# Shaping a nanobody against an ArnR1-like protein

An exposed hydrophobic patch with a charged rim sets a binder two tasks: cover the nonpolar side chains, and leave the polar ones with partners or access to water. Here a nanobody meets such a site on an ArnR1-like winged helix-turn-helix domain-containing protein from Parachlamydia. Every structure and effect described comes from computer prediction rather than measurement.

Target: MSRAKTKDERFMIAVYEEVQDDFDREVDRYEMGNRIGLQSRGVDAICNMLIQANFLKKRSPLTVSLTENGKNLVLRVLQE

Starting nanobody: EVQLVESGGGLVQAGGSLRLSCVASGIIIEGNVLAWYRQPPGNERDWVATIRGVSLVYADSVKGRFTVSRDNAKNTLYLQMNSLEPEDTATYYCWDFMNFIWGQGTLVTVSS

Here is the predicted structure of the unmutated complex.
Amino acid sequence: MSRAKTKDERFMIAVYEEVQDDFDREVDRYEMGNRIGLQSRGVDAICNMLIQANFLKKRSPLTVSLTENGKNLVLRVLQE
Amino acid sequence: EVQLVESGGGLVQAGGSLRLSCVASGIIIEGNVLAWYRQPPGNERDWVATIRGVSLVYADSVKGRFTVSRDNAKNTLYLQMNSLEPEDTATYYCWDFMNFIWGQGTLVTVSS
Repeated sequence: MSRAKTKDERFMIAVYEEVQDDFDREVDRYEMGNRIGLQSRGVDAICNMLIQANFLKKRSPLTVSLTENGKNLVLRVLQE
Repeated sequence: EVQLVESGGGLVQAGGSLRLSCVASGIIIEGNVLAWYRQPPGNERDWVATIRGVSLVYADSVKGRFTVSRDNAKNTLYLQMNSLEPEDTATYYCWDFMNFIWGQGTLVTVSS
């Protein structure tokens, strides 16, 4: 049985789904947050954590992309 | 077999302090990405803090009050909680991002 996913896991899944097979693609962090019902302040906190943990890479003030570790994390989340 | 076991929870009055421990086995925590989450009664499990190497990141609600530290010799992650408020009442969980495993949790109750 799958467990409830955390906000950061849901955010990472949204990024993964948006970029499809183009893992170097940048995505707007606030657009991703909006898809999962996360407010701007929540997006900032989660993105900062995921960047510092090396699951996302900051590309610009508004955008992020997946790292190799981020891709692997999402794949583990989805294998439940 | 990777296992995370939290301890140190209990009942404490507002303004008090507690130190939580997360003892890891089956991995070496120094090279890992570890976090504390908390789940208030009836609510989602919320992120509290993350450690990767020397990098520490805290949720806004706990900055300045909570401190994460690591004892590599004991393979243990700590959460020092000071100036506790009733809103800090939750079950606290240790999480391993790299091995995808949760601990069983330790309950912290902060009374007014």

Numbering runs sequentially along each chain, without an antibody scheme. The target's patch includes Met49, Phe55, Leu73 and Val77, and is covered mainly by the binder's CDR loops. At the rim, binder framework residues Tyr37, Glu44 and Asp46 pair with target Asp8, Arg10 and Lys7, respectively. Each variant is made from, and compared with, the best design so far, called the template.

## 1. R52K

Problem: Binder Arg52, in CDR2, hydrogen-bonds to the backbone of target Gln52 and lies against Ala53 and Asn54. Where does R52K stand relative to the template?

Solution: Far behind in predicted binding, so the starting design stays. Lysine keeps the charge but lacks arginine's flat, branched hydrogen-bonding group. Whether that matters is unclear, since no reliable complex emerges.

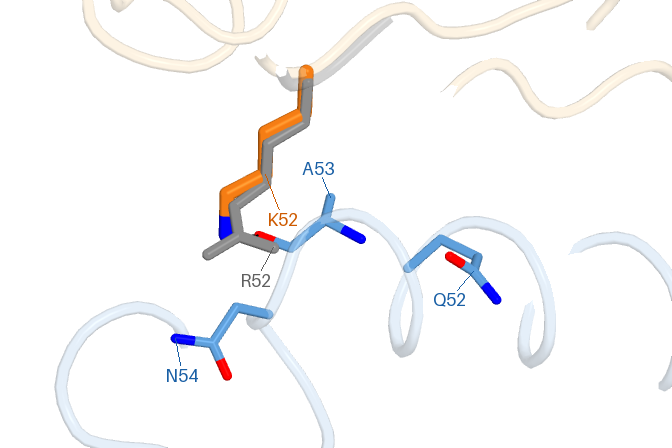
R52K beside target Gln52, Ala53 and Asn54, with the old side chain gray, the new one orange and target residues blue. In every panel, a dashed line is a polar contact in that particular model; the text follows the consensus of the predictions, so the two can differ.

## 2. V33A+V57S

Problem: Binder Val33 in CDR1 touches target Phe55, while Val57 in CDR2 meets target Met49 and Gln52. What would you expect from V33A+V57S?

Solution: Expect much weaker binding. The nanobody cannot be placed with confidence. Both changes remove nonpolar surface, a plausible cause, though their effects cannot be separated.

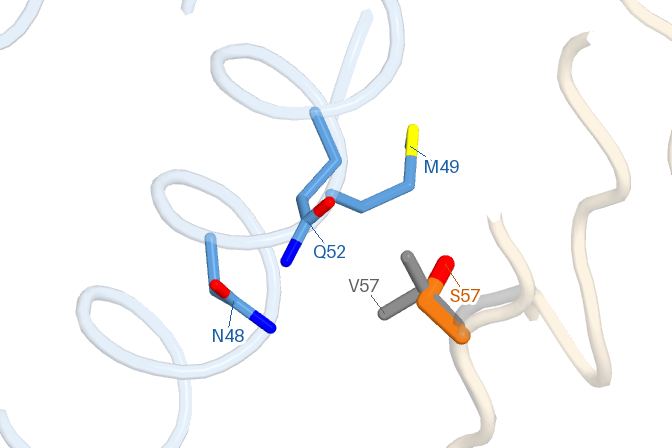
V57S, laid onto the template's pose, near target Asn48, Met49 and Gln52.

## 3. V57Q+F100L

Problem: Binder Val57 rests on target Met49 and Gln52, and Phe100 in CDR3 covers target Leu73, Arg76 and Val77. Characterise the outcome of V57Q+F100L.

Solution: Predicted binding is severely impaired, with no dependable arrangement. A polar amide beside the methionine, the loss of a broad ring, or both may be responsible.

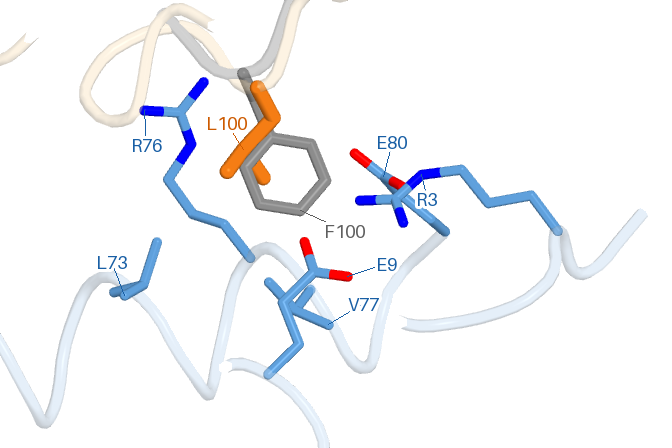
F100L with target Leu73, Arg76, Val77 and Glu80.

## 4. R52T

Problem: Binder Arg52 spans the target's Gln52 backbone, Ala53 and Asn54. Where does R52T place the design?

Solution: Far ahead in the prediction, and it becomes the template. Thr52 touches only target Ala53, giving up the hydrogen bond. The contacts do not explain this large gain.

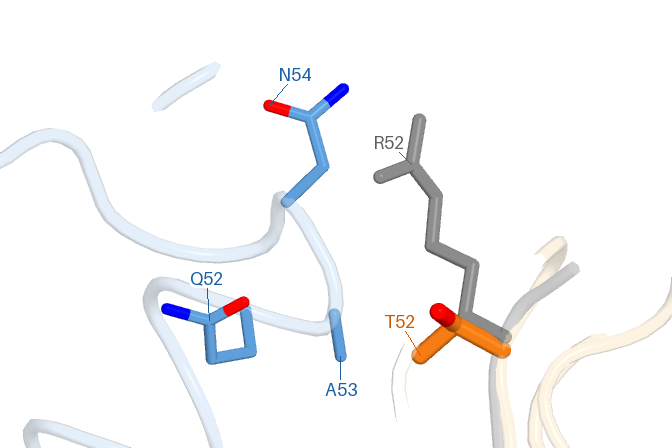
R52T beside target Gln52, Ala53 and Asn54.

## 5. T50V+F100Y

Problem: Binder Thr50 in CDR2 touches target Met49, and Phe100 now lies along target Leu73, Arg76, Val77 and Glu80. What should T50V+F100Y do?

Solution: Expect stronger binding; both changes carry forward. Val50 still meets target Met49, while Tyr100 keeps only target Leu73 and Arg76. Elsewhere, binder Met98 gains target Phe55, Phe97 loses target Met49, and Asp46 exchanges its salt bridge with target Lys7 for proximity to the like-charged Asp8. Replacing threonine's hydroxyl with a methyl probably suits the nonpolar methionine, although this pair does not isolate that effect.

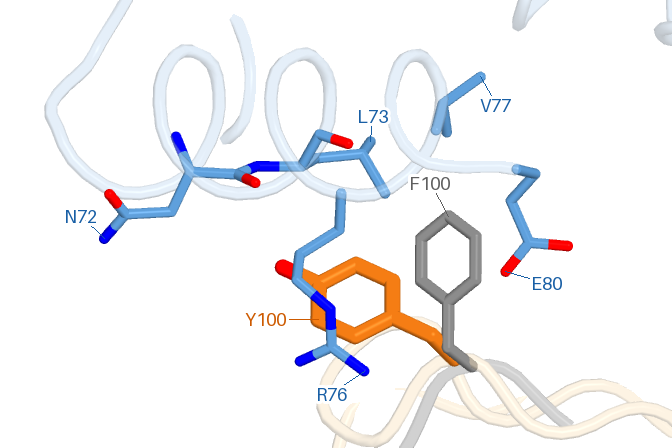
F100Y with target Asn72, Leu73, Arg76, Val77 and Glu80.

## 6. F97N+Y100L

Problem: In the binder's CDR3, Phe97 contacts target Phe55 and Leu73, and Tyr100 contacts target Leu73 and Arg76. Characterise the effect of F97N+Y100L.

Solution: Modelled binding is greatly impaired, and no trustworthy complex forms. Removing both rings probably leaves too little to cover the hydrophobic patch.

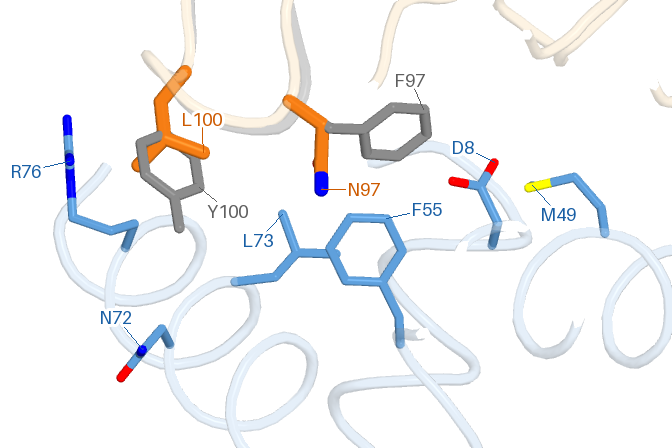
F97N+Y100L, laid onto the template's pose, near target Met49, Phe55, Leu73 and Arg76.

## 7. S55Y+F97W

Problem: Binder Ser55 in CDR2 grazes target Gln52, while Phe97 sits against target Phe55 and Leu73. Where does S55Y+F97W stand?

Solution: Far behind the template, as computed. Yet binder Tyr55 now rests on target Gln52, and Trp97 adds target Met49 and Leu50 to its neighbours. More contact need not mean a better fit: one or both larger side chains may be hard to accommodate.

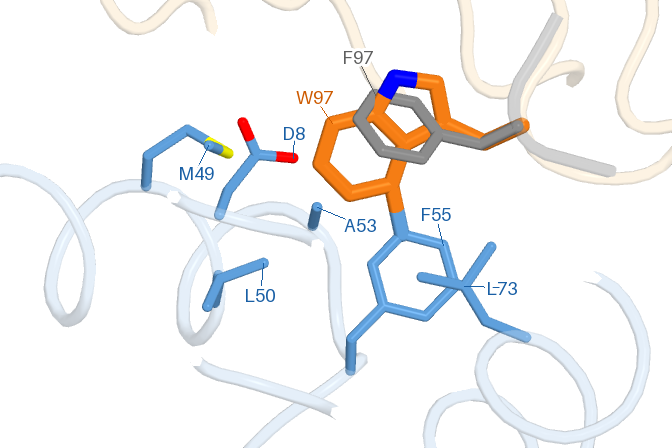
F97W among target Met49, Leu50, Phe55 and Leu73.

## 8. V50T+L56T

Problem: Binder Val50 touches target Met49, whereas Leu56, also in CDR2, has no consistent target contact. What would you expect from V50T+L56T?

Solution: Expect weaker binding. Thr50 still touches target Met49. Binder Asp46 regains its salt bridge with target Lys7 and Phe97 regains target Met49, but binder Glu44 and Trp47 lose packing against target Lys7 and Ala45, respectively. The result fits a preference for a nonpolar position 50, though L56T may contribute.

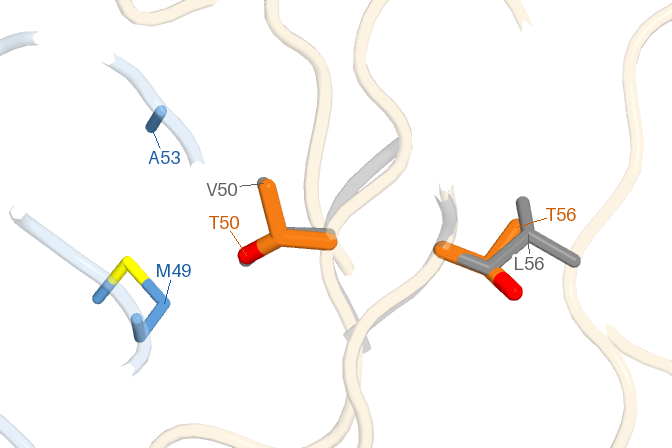
V50T+L56T with target Met49 and Ala53.

## 9. F97H+N99L

Problem: Binder Phe97 meets target Phe55 and Leu73, and Asn99 in CDR3 only brushes target Arg76. Characterise the outcome of F97H+N99L.

Solution: Predicted binding is sharply impaired, leaving the nanobody's placement uncertain. Histidine's smaller, more polar ring may suit the patch poorly, but N99L could also be costly.

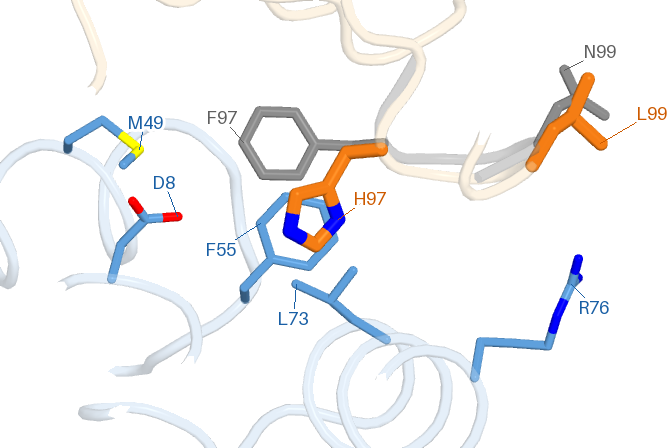
F97H+N99L, laid onto the template's pose, near target Phe55, Leu73 and Arg76.

## 10. M98N+Y100F

Problem: Binder Met98 in CDR3 leans on target Phe55, and Tyr100 on target Leu73 and Arg76. How does M98N+Y100F compare with the template?

Solution: About level in predicted binding, so the template stays. Asn98 leaves target Phe55 and just reaches Arg76, while Phe100 adds target Val77 and Glu80. Either both changes matter little, or a loss and a gain cancel.

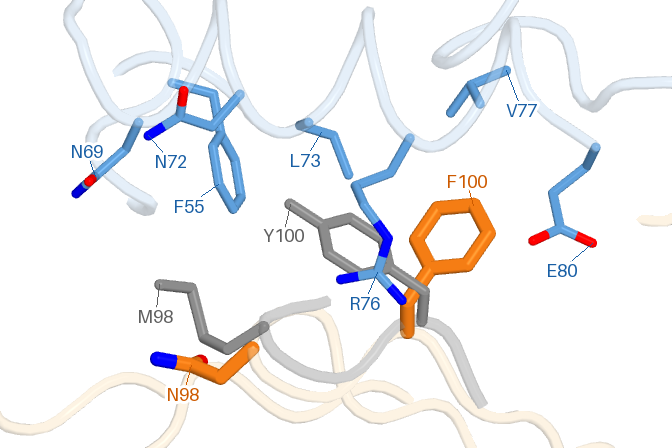
M98N+Y100F with target Phe55, Leu73, Arg76, Val77 and Glu80.

## 11. V54G

Problem: Binder Val54 in CDR2 makes no lasting contact with the target. What should V54G do?

Solution: Expect roughly unchanged binding; the change is not kept. Gly54 also lacks a steady partner, although binder Asp46 recovers its salt bridge with target Lys7. The valine side chain appears dispensable here.

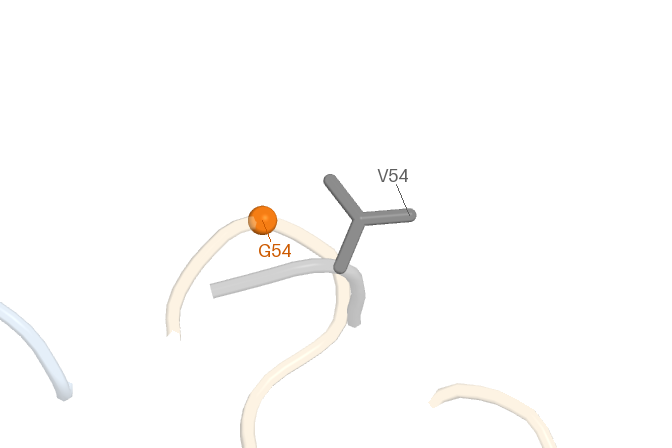
V54G, with no target residue close enough to draw.

## 12. T52N+W95H

Problem: Binder Thr52 touches target Ala53, while Trp95 in CDR3 has no regular target partner. Characterise the effect of T52N+W95H.

Solution: Predicted binding improves, giving a new template. Asn52 keeps target Ala53 and hydrogen-bonds to the target's Gln52 backbone; His95 makes no steady contact. Binder Val33 gains target Ala53, Glu44 forms a salt bridge with target Lys7, and Tyr100 hydrogen-bonds to target Glu9. These additions may help, but an indirect effect of W95H could matter as much as the new amide.

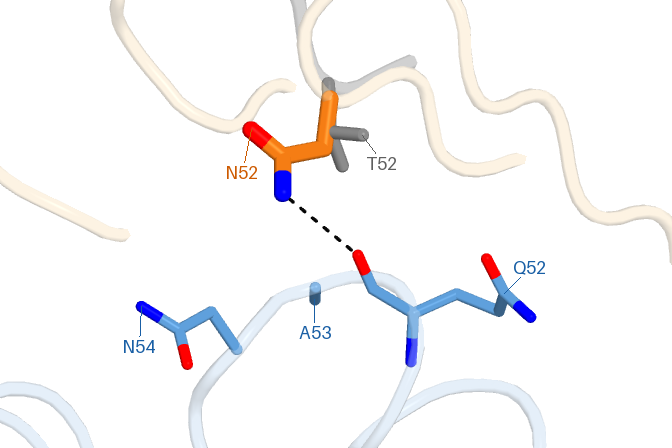
T52N beside target Gln52, Ala53 and Asn54.

## 13. N52R+Y100F

Problem: Binder Asn52 engages the target's Gln52 backbone and Ala53. Tyr100 hydrogen-bonds to target Arg3 and Glu9 and covers Leu73, Arg76, Val77 and Glu80. Where does N52R+Y100F stand?

Solution: Roughly level in the prediction, and the template stays. Arg52 keeps both contacts and adds target Asn54. Phe100 preserves the packing without the hydrogen bonds, suggesting that the ring matters more than the hydroxyl. Arginine seems tolerated here despite trailing threonine earlier, so its effect may depend on the surrounding sequence.

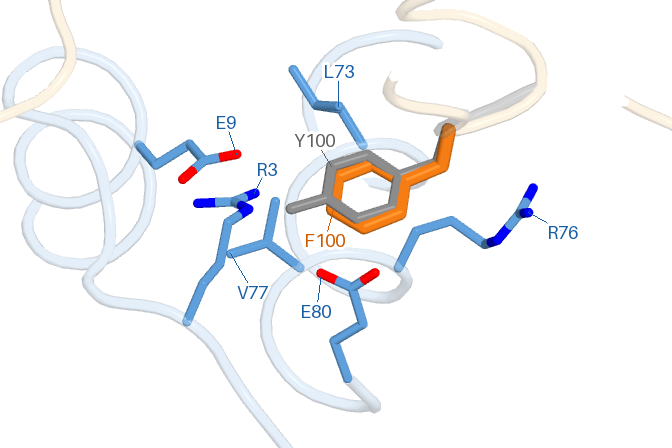
Y100F with target Arg3, Glu9, Leu73, Arg76, Val77 and Glu80.

## 14. N52S+Y100F

Problem: Binder Asn52 hydrogen-bonds to the target's Gln52 backbone, and Tyr100 to target Arg3 and Glu9. What would you expect from N52S+Y100F?

Solution: Expect about the same binding, with no change of template. Those hydrogen bonds disappear, and binder Val33 loses target Ala53. Ser52 still touches that alanine, and Phe100 retains the ring's packing. The bonds may add little because water can satisfy the same groups.

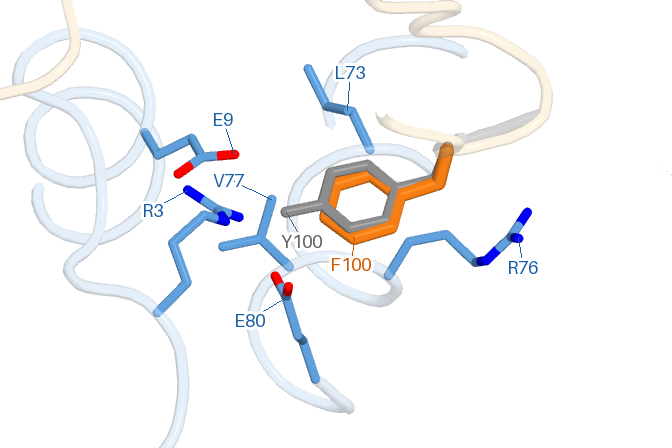
Y100F near target Arg3, Glu9, Leu73 and Arg76.

## 15. N52D+Y100I

Problem: Binder Asn52 meets target Gln52 and Ala53, while the Tyr100 ring lies along the target from Leu73 to Glu80. Characterise the outcome of N52D+Y100I.

Solution: Computed binding is heavily impaired. Asp52 scarcely reaches target Gln52 and Ala53, and Ile100 loses target Leu73 along with the hydrogen bonds. Binder Val33, Arg45 and Asn99 also lose contacts with target Ala53, Thr6 and Arg76, respectively. Aspartate may sit poorly near a backbone carbonyl, and isoleucine lacks a ring's reach; either could account for the drop.

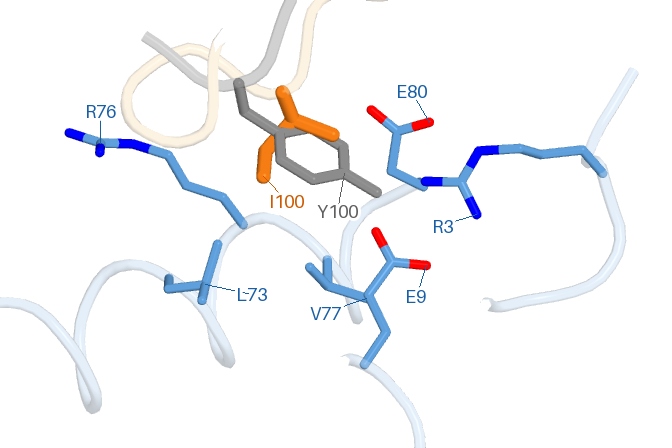
Y100I with target Leu73, Arg76, Val77 and Glu80.

## 16. V50T+N52K

Problem: Binder Val50 contacts target Met49, and Asn52 contacts target Gln52 and Ala53. Where does V50T+N52K stand?

Solution: Behind in predicted binding, so neither change is kept. Thr50 retains target Met49, while Lys52 touches target Ala53 without the backbone bond. Binder Phe97 regains target Met49, but Val33 and Glu44 lose packing against target Ala53 and Lys7. Both new residues appear in earlier setbacks, so either may contribute.

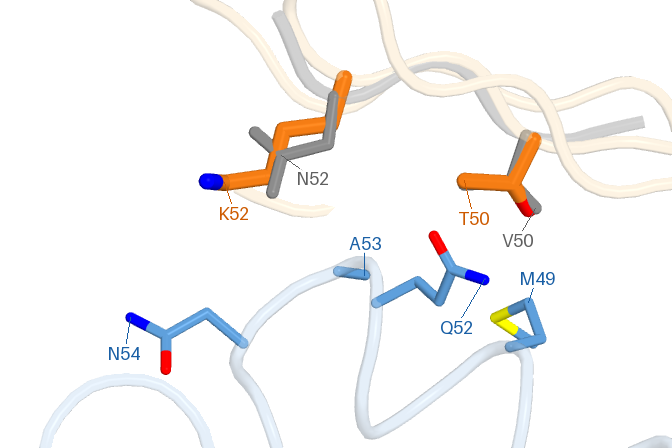
V50T+N52K with target Met49, Gln52, Ala53 and Asn54.

## The resulting design

The best design is variant 12, which carries T50V+R52N+W95H+F100Y relative to the start. It is predicted to bind far better, with a confidently modelled interface.

Final nanobody: EVQLVESGGGLVQAGGSLRLSCVASGIIIEGNVLAWYRQPPGNERDWVAVINGVSLVYADSVKGRFTVSRDNAKNTLYLQMNSLEPEDTATYYCHDFMNYIWGQGTLVTVSS

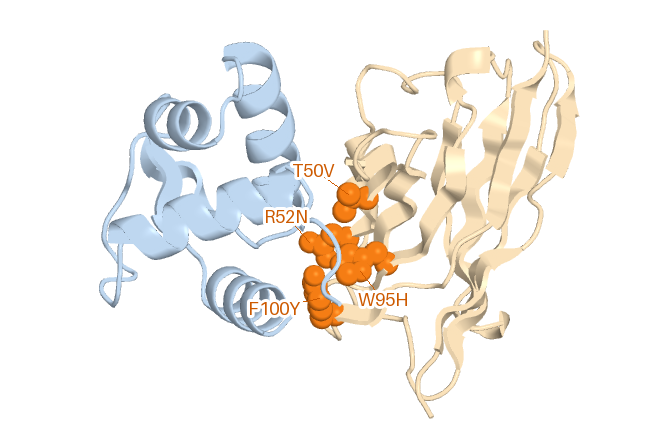
The final complex, with the target pale blue, the binder pale orange and side chains that differ from the start as orange spheres.

## What this target wants

The predictions favor nonpolar cover over the central patch. Binder Trp47, Val50 and Val57 surround target Met49, Val33 and Phe97 meet target Phe55, and the rings at 97 and 100 share target Leu73. Valine appears preferable to threonine at 50, phenylalanine is worth keeping at 97, and either tyrosine or phenylalanine serves at 100.

At the rim, the final model pairs binder Tyr37 with target Asp8, and the binder's acidic Glu44 and Asp46 with the target's Lys7 and Arg10 region, though no variant tests these positions. Binder position 52 accepts threonine, asparagine, serine and, in the later template, arginine, so its backbone hydrogen bond seems optional.

The predictions disfavor designs with lysine or aspartate at 52, leucine or isoleucine at 100, asparagine, histidine or tryptophan at 97, or smaller or polar replacements for the valines at 33 and 57. Apart from lysine at 52, these warnings rest on paired changes, so each is a likely preference that remains unproven on its own.